Reading the interface between a minibinder and a WYL domain-containing protein

The target is a WYL domain-containing protein from Chloroflexota, and the sequence here may be just one domain of it.

Target sequence: MEYQAYLLRLIGDQMNLPPLQKVALQPGISSVYRLTVRYHDRRAFDSVATARRFGRSQPTLEIVYRGLFDHRPLMLTLESARYEAFALALQKLRFDQLKDQPDLPTHGTDLWLLERAAGSFIKSLILSPELAKGSYTDLIEAIRTHIPEMLREVKA

The binder is an 89-residue minibinder that meets it with two helices.

Starting binder sequence: MKKKKKKSKEKKKLLKRKKKLLKIQRKLKKKFKVVSKKRKAAEKKFKKSKSKKLRKKIKRLKKIMDALVQRHMITDRKATKIDRKIKKL

The target's site has a helical face made of Glu2, Tyr3, Tyr6, Leu7, Leu10, Ile11 and Gln14. It also takes in Arg38 on a strand, and His40, Asp41, Arg42, Arg66, Thr106 and His107 in loops. All structures and changes in binding described here are computed, and none has been confirmed by measurement.

Every edit is made in the binder, and each variant is compared with the baseline, the best design so far.

In the binder's first helix, Leu28 only grazes target Tyr3. Does leucine 28 to isoleucine make the binder stick better in the model?

Result: No, predicted binding is worse, and the baseline stays. Ile28 also just grazes Tyr3, while binder Lys29 loses its packing against that ring. Isoleucine branches close to the backbone and suits helices less well, which may unsettle its neighbour.

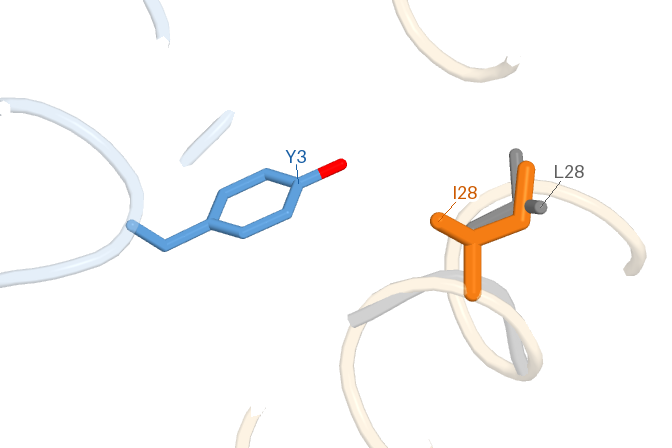
Leucine 28 to isoleucine beside Tyr3, with the old side chain in gray, the new one in orange and target residues in blue. Only one of the repeated predictions is pictured each time, with dashes for its possible hydrogen bonds; the description keeps to bonds found in a majority of the models.

Binder Phe32 lies against target Glu2, Tyr3 and Tyr6, and Lys40 forms a salt bridge with Glu2. Does predicted affinity rise or fall with phenylalanine 32 to tyrosine plus lysine 40 to arginine?

Result: It falls sharply, and the model cannot place the binder reliably. Both edits look conservative, and since they come together, neither can be singled out.

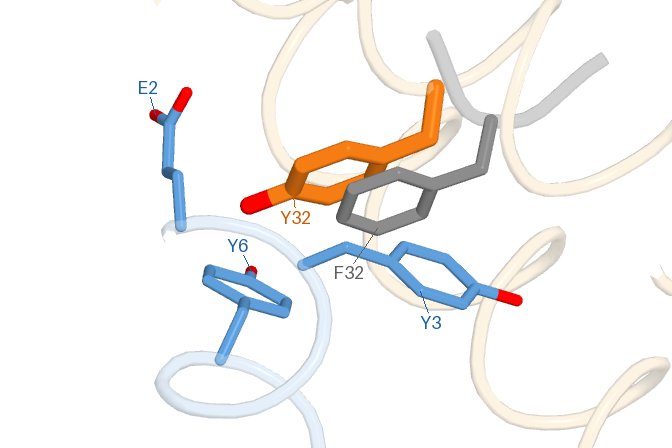
Phenylalanine 32 to tyrosine, with target Glu2, Tyr3 and Tyr6.

Gln25, in the first helix, lightly brushes target His107. Is modelled binding impaired by glutamine 25 to serine?

Result: Yes, it is impaired, and the binder's placement becomes uncertain. So faint a contact does not explain the loss, though serine's weaker preference for helices might contribute.

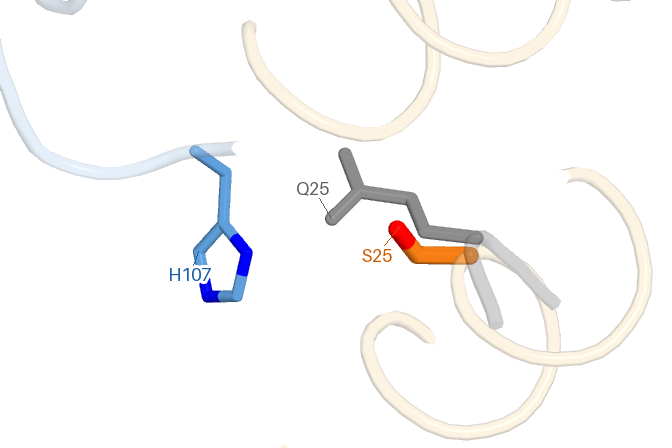
Glutamine 25 to serine, with target His107.

Phe32 covers target Glu2, Tyr3 and Tyr6, while Asp76 in the second helix makes a salt bridge to target Arg38. Do phenylalanine 32 to aspartate and aspartate 76 to proline improve predicted binding?

Result: No, they make it far worse, with no dependable complex. Either could be responsible: aspartate brings a negative charge near Glu2, and proline removes the salt bridge and tends to break helices.

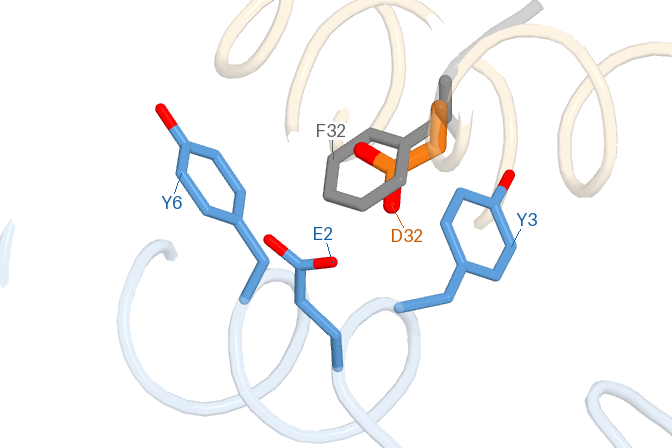
Phenylalanine 32 to aspartate, laid onto the baseline's pose, with target Glu2, Tyr3 and Tyr6.

Now take Asp76, the partner of target Arg38, by itself. Is aspartate 76 to tryptophan expected to gain or lose affinity?

Result: It is expected to lose a great deal, and no convincing pose emerges. The likely cause is the lost charge pair, perhaps compounded by a bulky ring crowding the target's loops.

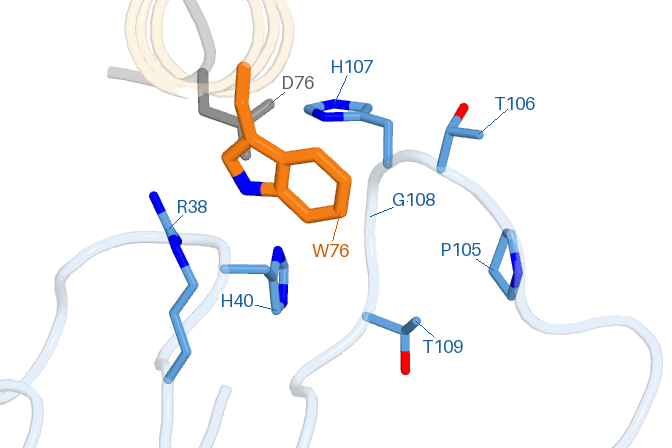
Aspartate 76 to tryptophan, with target Arg38, His40 and the stretch from Pro105 to Thr109.

Met65, in the second helix, rests on target Tyr6. Does methionine 65 to tyrosine impair computed binding?

Result: Yes, severely, leaving the binding mode unresolved. A flexible methionine can mould itself to an aromatic ring, whereas a rigid tyrosine may not fit the same space.

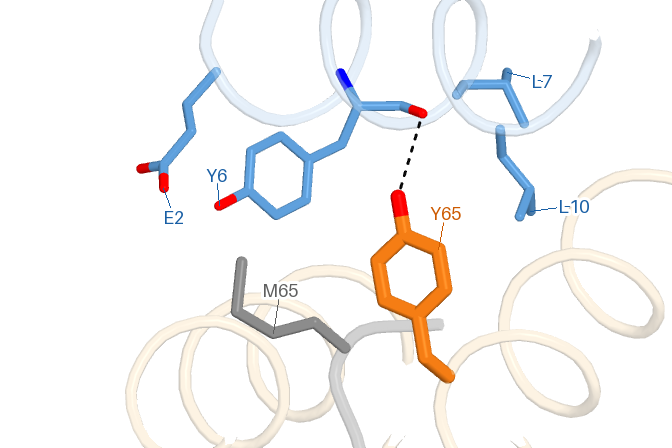
Methionine 65 to tyrosine, with target Glu2, Tyr6, Leu7 and Leu10.

Return to Phe32 and its contacts with target Glu2, Tyr3 and Tyr6. Does phenylalanine 32 to alanine, on its own, give a better predicted grip?

Result: No, a much poorer one, and the binder finds no reliable position. A methyl group presumably cannot replace the surface that the ring lays against the two tyrosines.

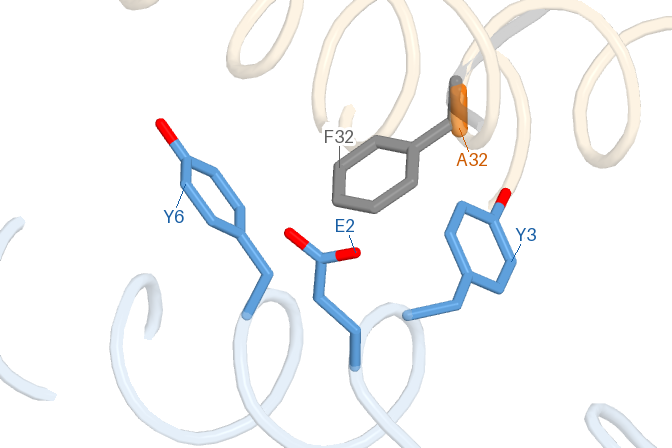
Phenylalanine 32 to alanine, laid onto the baseline's pose, with target Glu2, Tyr3 and Tyr6.

Lys62, in the second helix, hydrogen bonds to target Tyr6 through its backbone. Does lysine 62 to tyrosine gain or lose modelled affinity?

Result: Neither; it is about unchanged, and the edit is not kept. Tyr62 packs against Tyr6 in place of the hydrogen bond, apparently an even trade.

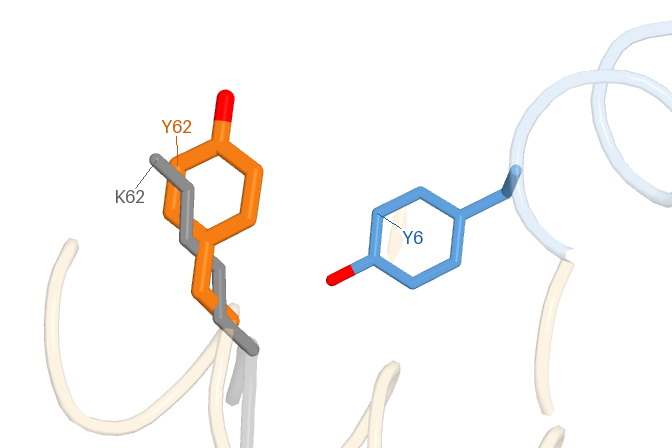
Lysine 62 to tyrosine, with target Tyr6.

Val69, also in the second helix, nestles among target Tyr3, Tyr6, Leu7 and Leu10. Is predicted binding harmed by valine 69 to lysine?

Result: Yes, badly, and the model settles on no clear arrangement. A long, charged side chain is probably a poor match for this snug, greasy spot.

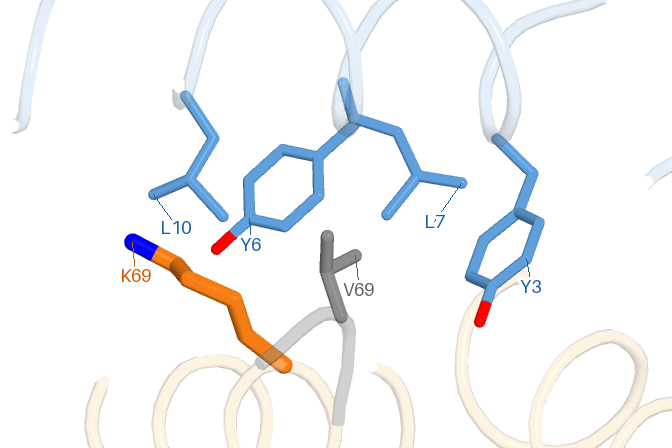
Valine 69 to lysine, with target Tyr3, Tyr6, Leu7 and Leu10.

Binder Ser36 hydrogen bonds to target Glu2, and Asp76 pairs with target Arg38. Do serine 36 to alanine and aspartate 76 to lysine strengthen binding in the model?

Result: No, computed binding is far weaker, with no trustworthy pose. Alanine cannot make the side-chain hydrogen bond, and lysine would repel Arg38, but their separate costs are unknown.

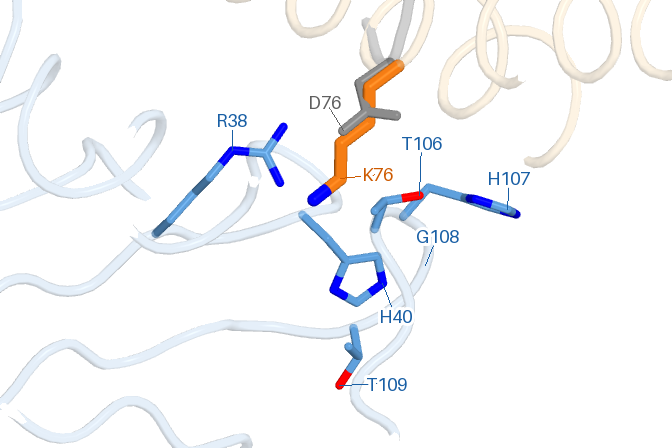
Aspartate 76 to lysine, laid onto the baseline's pose, with target Arg38, His40, Thr106 and His107.

Consider again Val69, among target Tyr3, Tyr6, Leu7 and Leu10. Which way does predicted affinity move with valine 69 to tyrosine?

Result: It drops steeply, and the complex is no longer well defined. Lysine and tyrosine differ in chemistry but both exceed valine in size, which suggests that space is limiting.

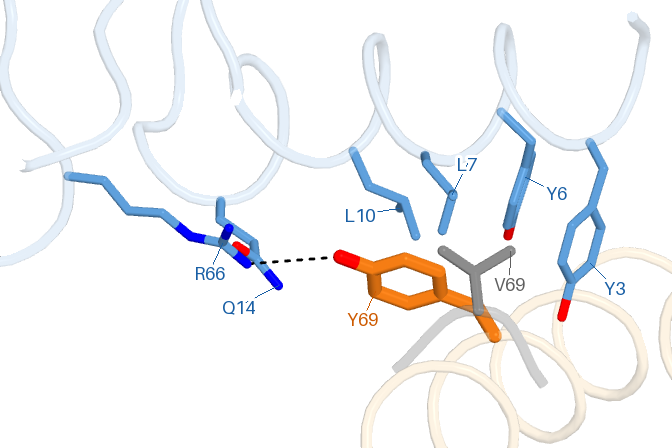
Valine 69 to tyrosine, with target Tyr3, Tyr6, Leu7 and Leu10.

One turn from Val69 and its hydrophobic patch, His72 packs against target Tyr3, Leu7 and Thr106, hydrogen bonding to Tyr3 and the Thr106 backbone. Is modelled binding impaired by valine 69 to tyrosine together with histidine 72 to tyrosine?

Result: Yes, greatly, again without a reliable placement. Tyr69 alone does this too, so we learn only that Tyr72 does not rescue it.

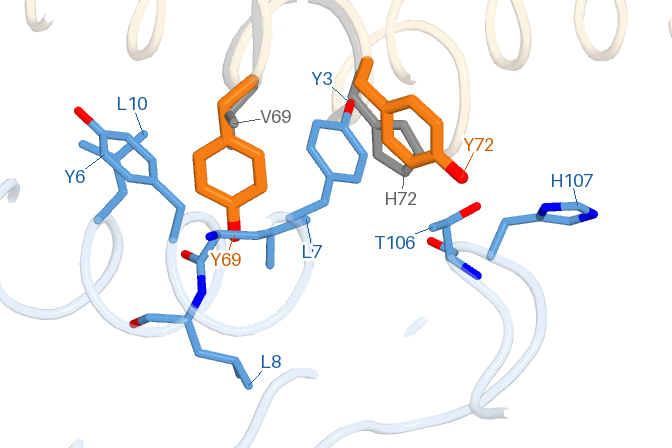
Valine 69 to tyrosine and histidine 72 to tyrosine, laid onto the baseline's pose, with target Tyr3, Tyr6, Leu7, Leu10 and Thr106.

Gln70, in the second helix, leans on target Leu10. Does glutamine 70 to valine improve predicted binding?

Result: No, it stays roughly where it was, as does the baseline. Val70 only skims Leu10 and Gln14, while binder Asp76 picks up a contact with target His107. Valine may be too short to exploit this surface.

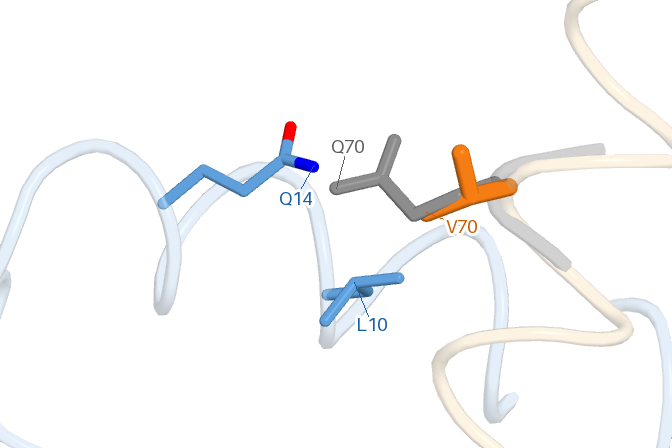
Glutamine 70 to valine, with target Leu10 and Gln14.

Back at Phe32, against target Glu2, Tyr3 and Tyr6, does phenylalanine 32 to leucine gain or lose computed affinity?

Result: It loses heavily, and the binder's position becomes uncertain. Being hydrophobic seems insufficient here, as leucine lacks the ring's broad, flat face.

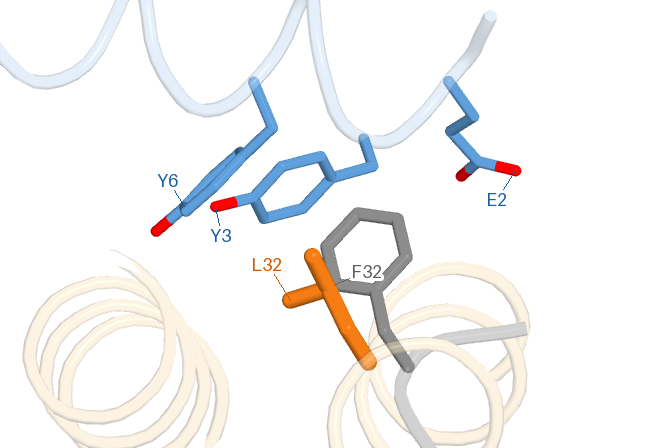
Phenylalanine 32 to leucine, with target Glu2, Tyr3 and Tyr6.

Further along the second helix, Thr80 hydrogen bonds to the backbone of target His40 and touches Asp41. Does threonine 80 to alanine impair predicted binding?

Result: Not at all; it is enhanced, and this variant becomes the baseline. Ala80 packs against target Arg42, and binder Met73 reaches target Arg66. Binder Arg84 loses its hydrogen bond to the Asp41 backbone, but binder Arg77 is no longer close to the like charge of Arg42. Relief of that repulsion, along with alanine's liking for helices, may outweigh the lost bonds.

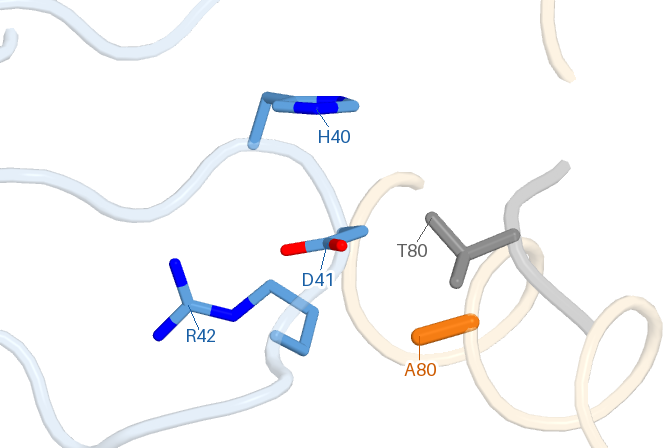
Threonine 80 to alanine, with target His40, Asp41 and Arg42.

In this baseline, Phe32 still contacts target Glu2, Tyr3 and Tyr6. Does phenylalanine 32 to tryptophan make the binder stick better in the model?

Result: Yes, predicted binding improves greatly, and the edit joins Ala80 in the baseline. Trp32 keeps the same partners, while target Leu10 gains a contact with binder Asp66 and loses one with Met73. The larger ring probably covers the tyrosines more fully, consistent with the losses for alanine and leucine.

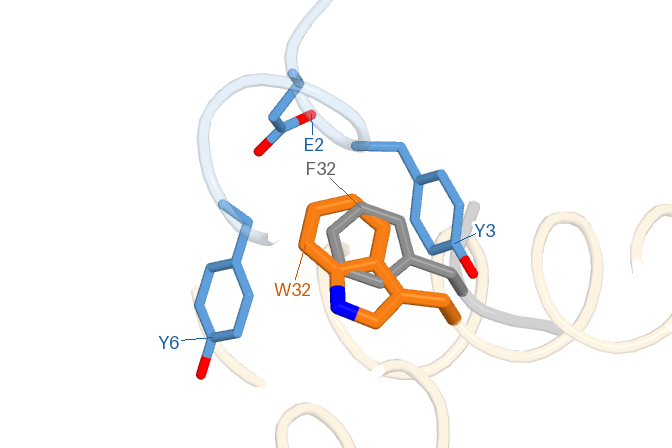
Phenylalanine 32 to tryptophan, with target Glu2, Tyr3 and Tyr6.

Arg39, in the first helix, now makes only marginal contact with target Glu2. Is arginine 39 to asparagine predicted to gain or lose affinity?

Result: Neither; predicted affinity is about the same, and Arg39 stays. Asn39 has no stable contact with the target, and binder Met73 loses touch with target Arg38. Arg39 apparently contributes little in this baseline.

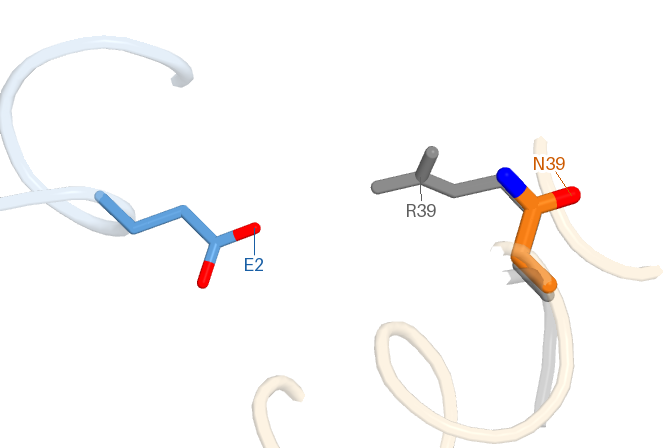
Arginine 39 to asparagine, with target Glu2.

Binder Lys29 packs against target Tyr3 and hydrogen bonds to Thr106, while Gln70 now just grazes target Leu10 and Gln14. Is modelled binding impaired by lysine 29 to isoleucine plus glutamine 70 to leucine?

Result: No, it is enhanced, and both edits are kept. Ile29 packs against Tyr3, Thr106 and His107, and Leu70 against Leu10 and Gln14. Binder Gln25 and Asp76 gain packing on His107 and Arg42 respectively, while Leu22 loses His107, His72 loses Leu7 and Met73 loses Arg66. Better hydrophobic coverage is a plausible reason, but the credit cannot be divided between the edits.

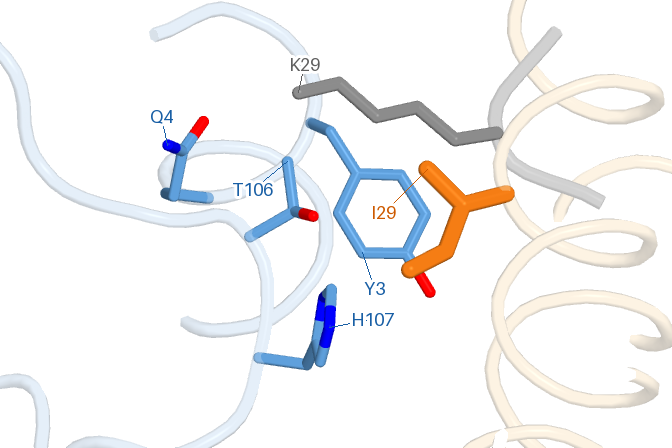
Lysine 29 to isoleucine, with target Tyr3, Gln4, Thr106 and His107.

The best design overall carries Ile29, Trp32, Leu70 and Ala80. It is predicted to bind far better than the starting design, with a confidently modelled interface.

Final binder sequence: MKKKKKKSKEKKKLLKRKKKLLKIQRKLIKKWKVVSKKRKAAEKKFKKSKSKKLRKKIKRLKKIMDALVLRHMITDRKAAKIDRKIKKL

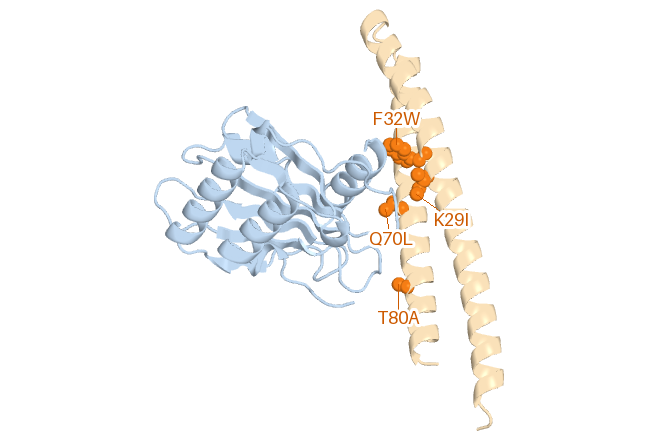
The whole final complex, with the target in pale blue, the binder in pale orange and the side chains that differ from the start as orange spheres.

So what does this target want? The predictions favor close packing over its Tyr3, Tyr6, Leu7 and Leu10. That means a large aromatic at binder position 32, with tryptophan the best tried, a compact valine at 69 and a flexible methionine at 65. They also favor Ile29 and Leu70, tested only as a pair, and a small alanine at 80 beside target Arg42.

Around that core, the favored design keeps Asp76 paired with target Arg38, His72 and Asp66 hydrogen bonded to Tyr3 and Tyr6, and Ser36, Arg39 and Lys40 engaging Glu2, though most of these are not tested singly. Positions 39 and 62 tolerate the changes tried. The predictions argue against shrinking residue 32, enlarging 69, putting tyrosine at 65, giving up the acid at 76, or using serine at 25 or isoleucine at 28.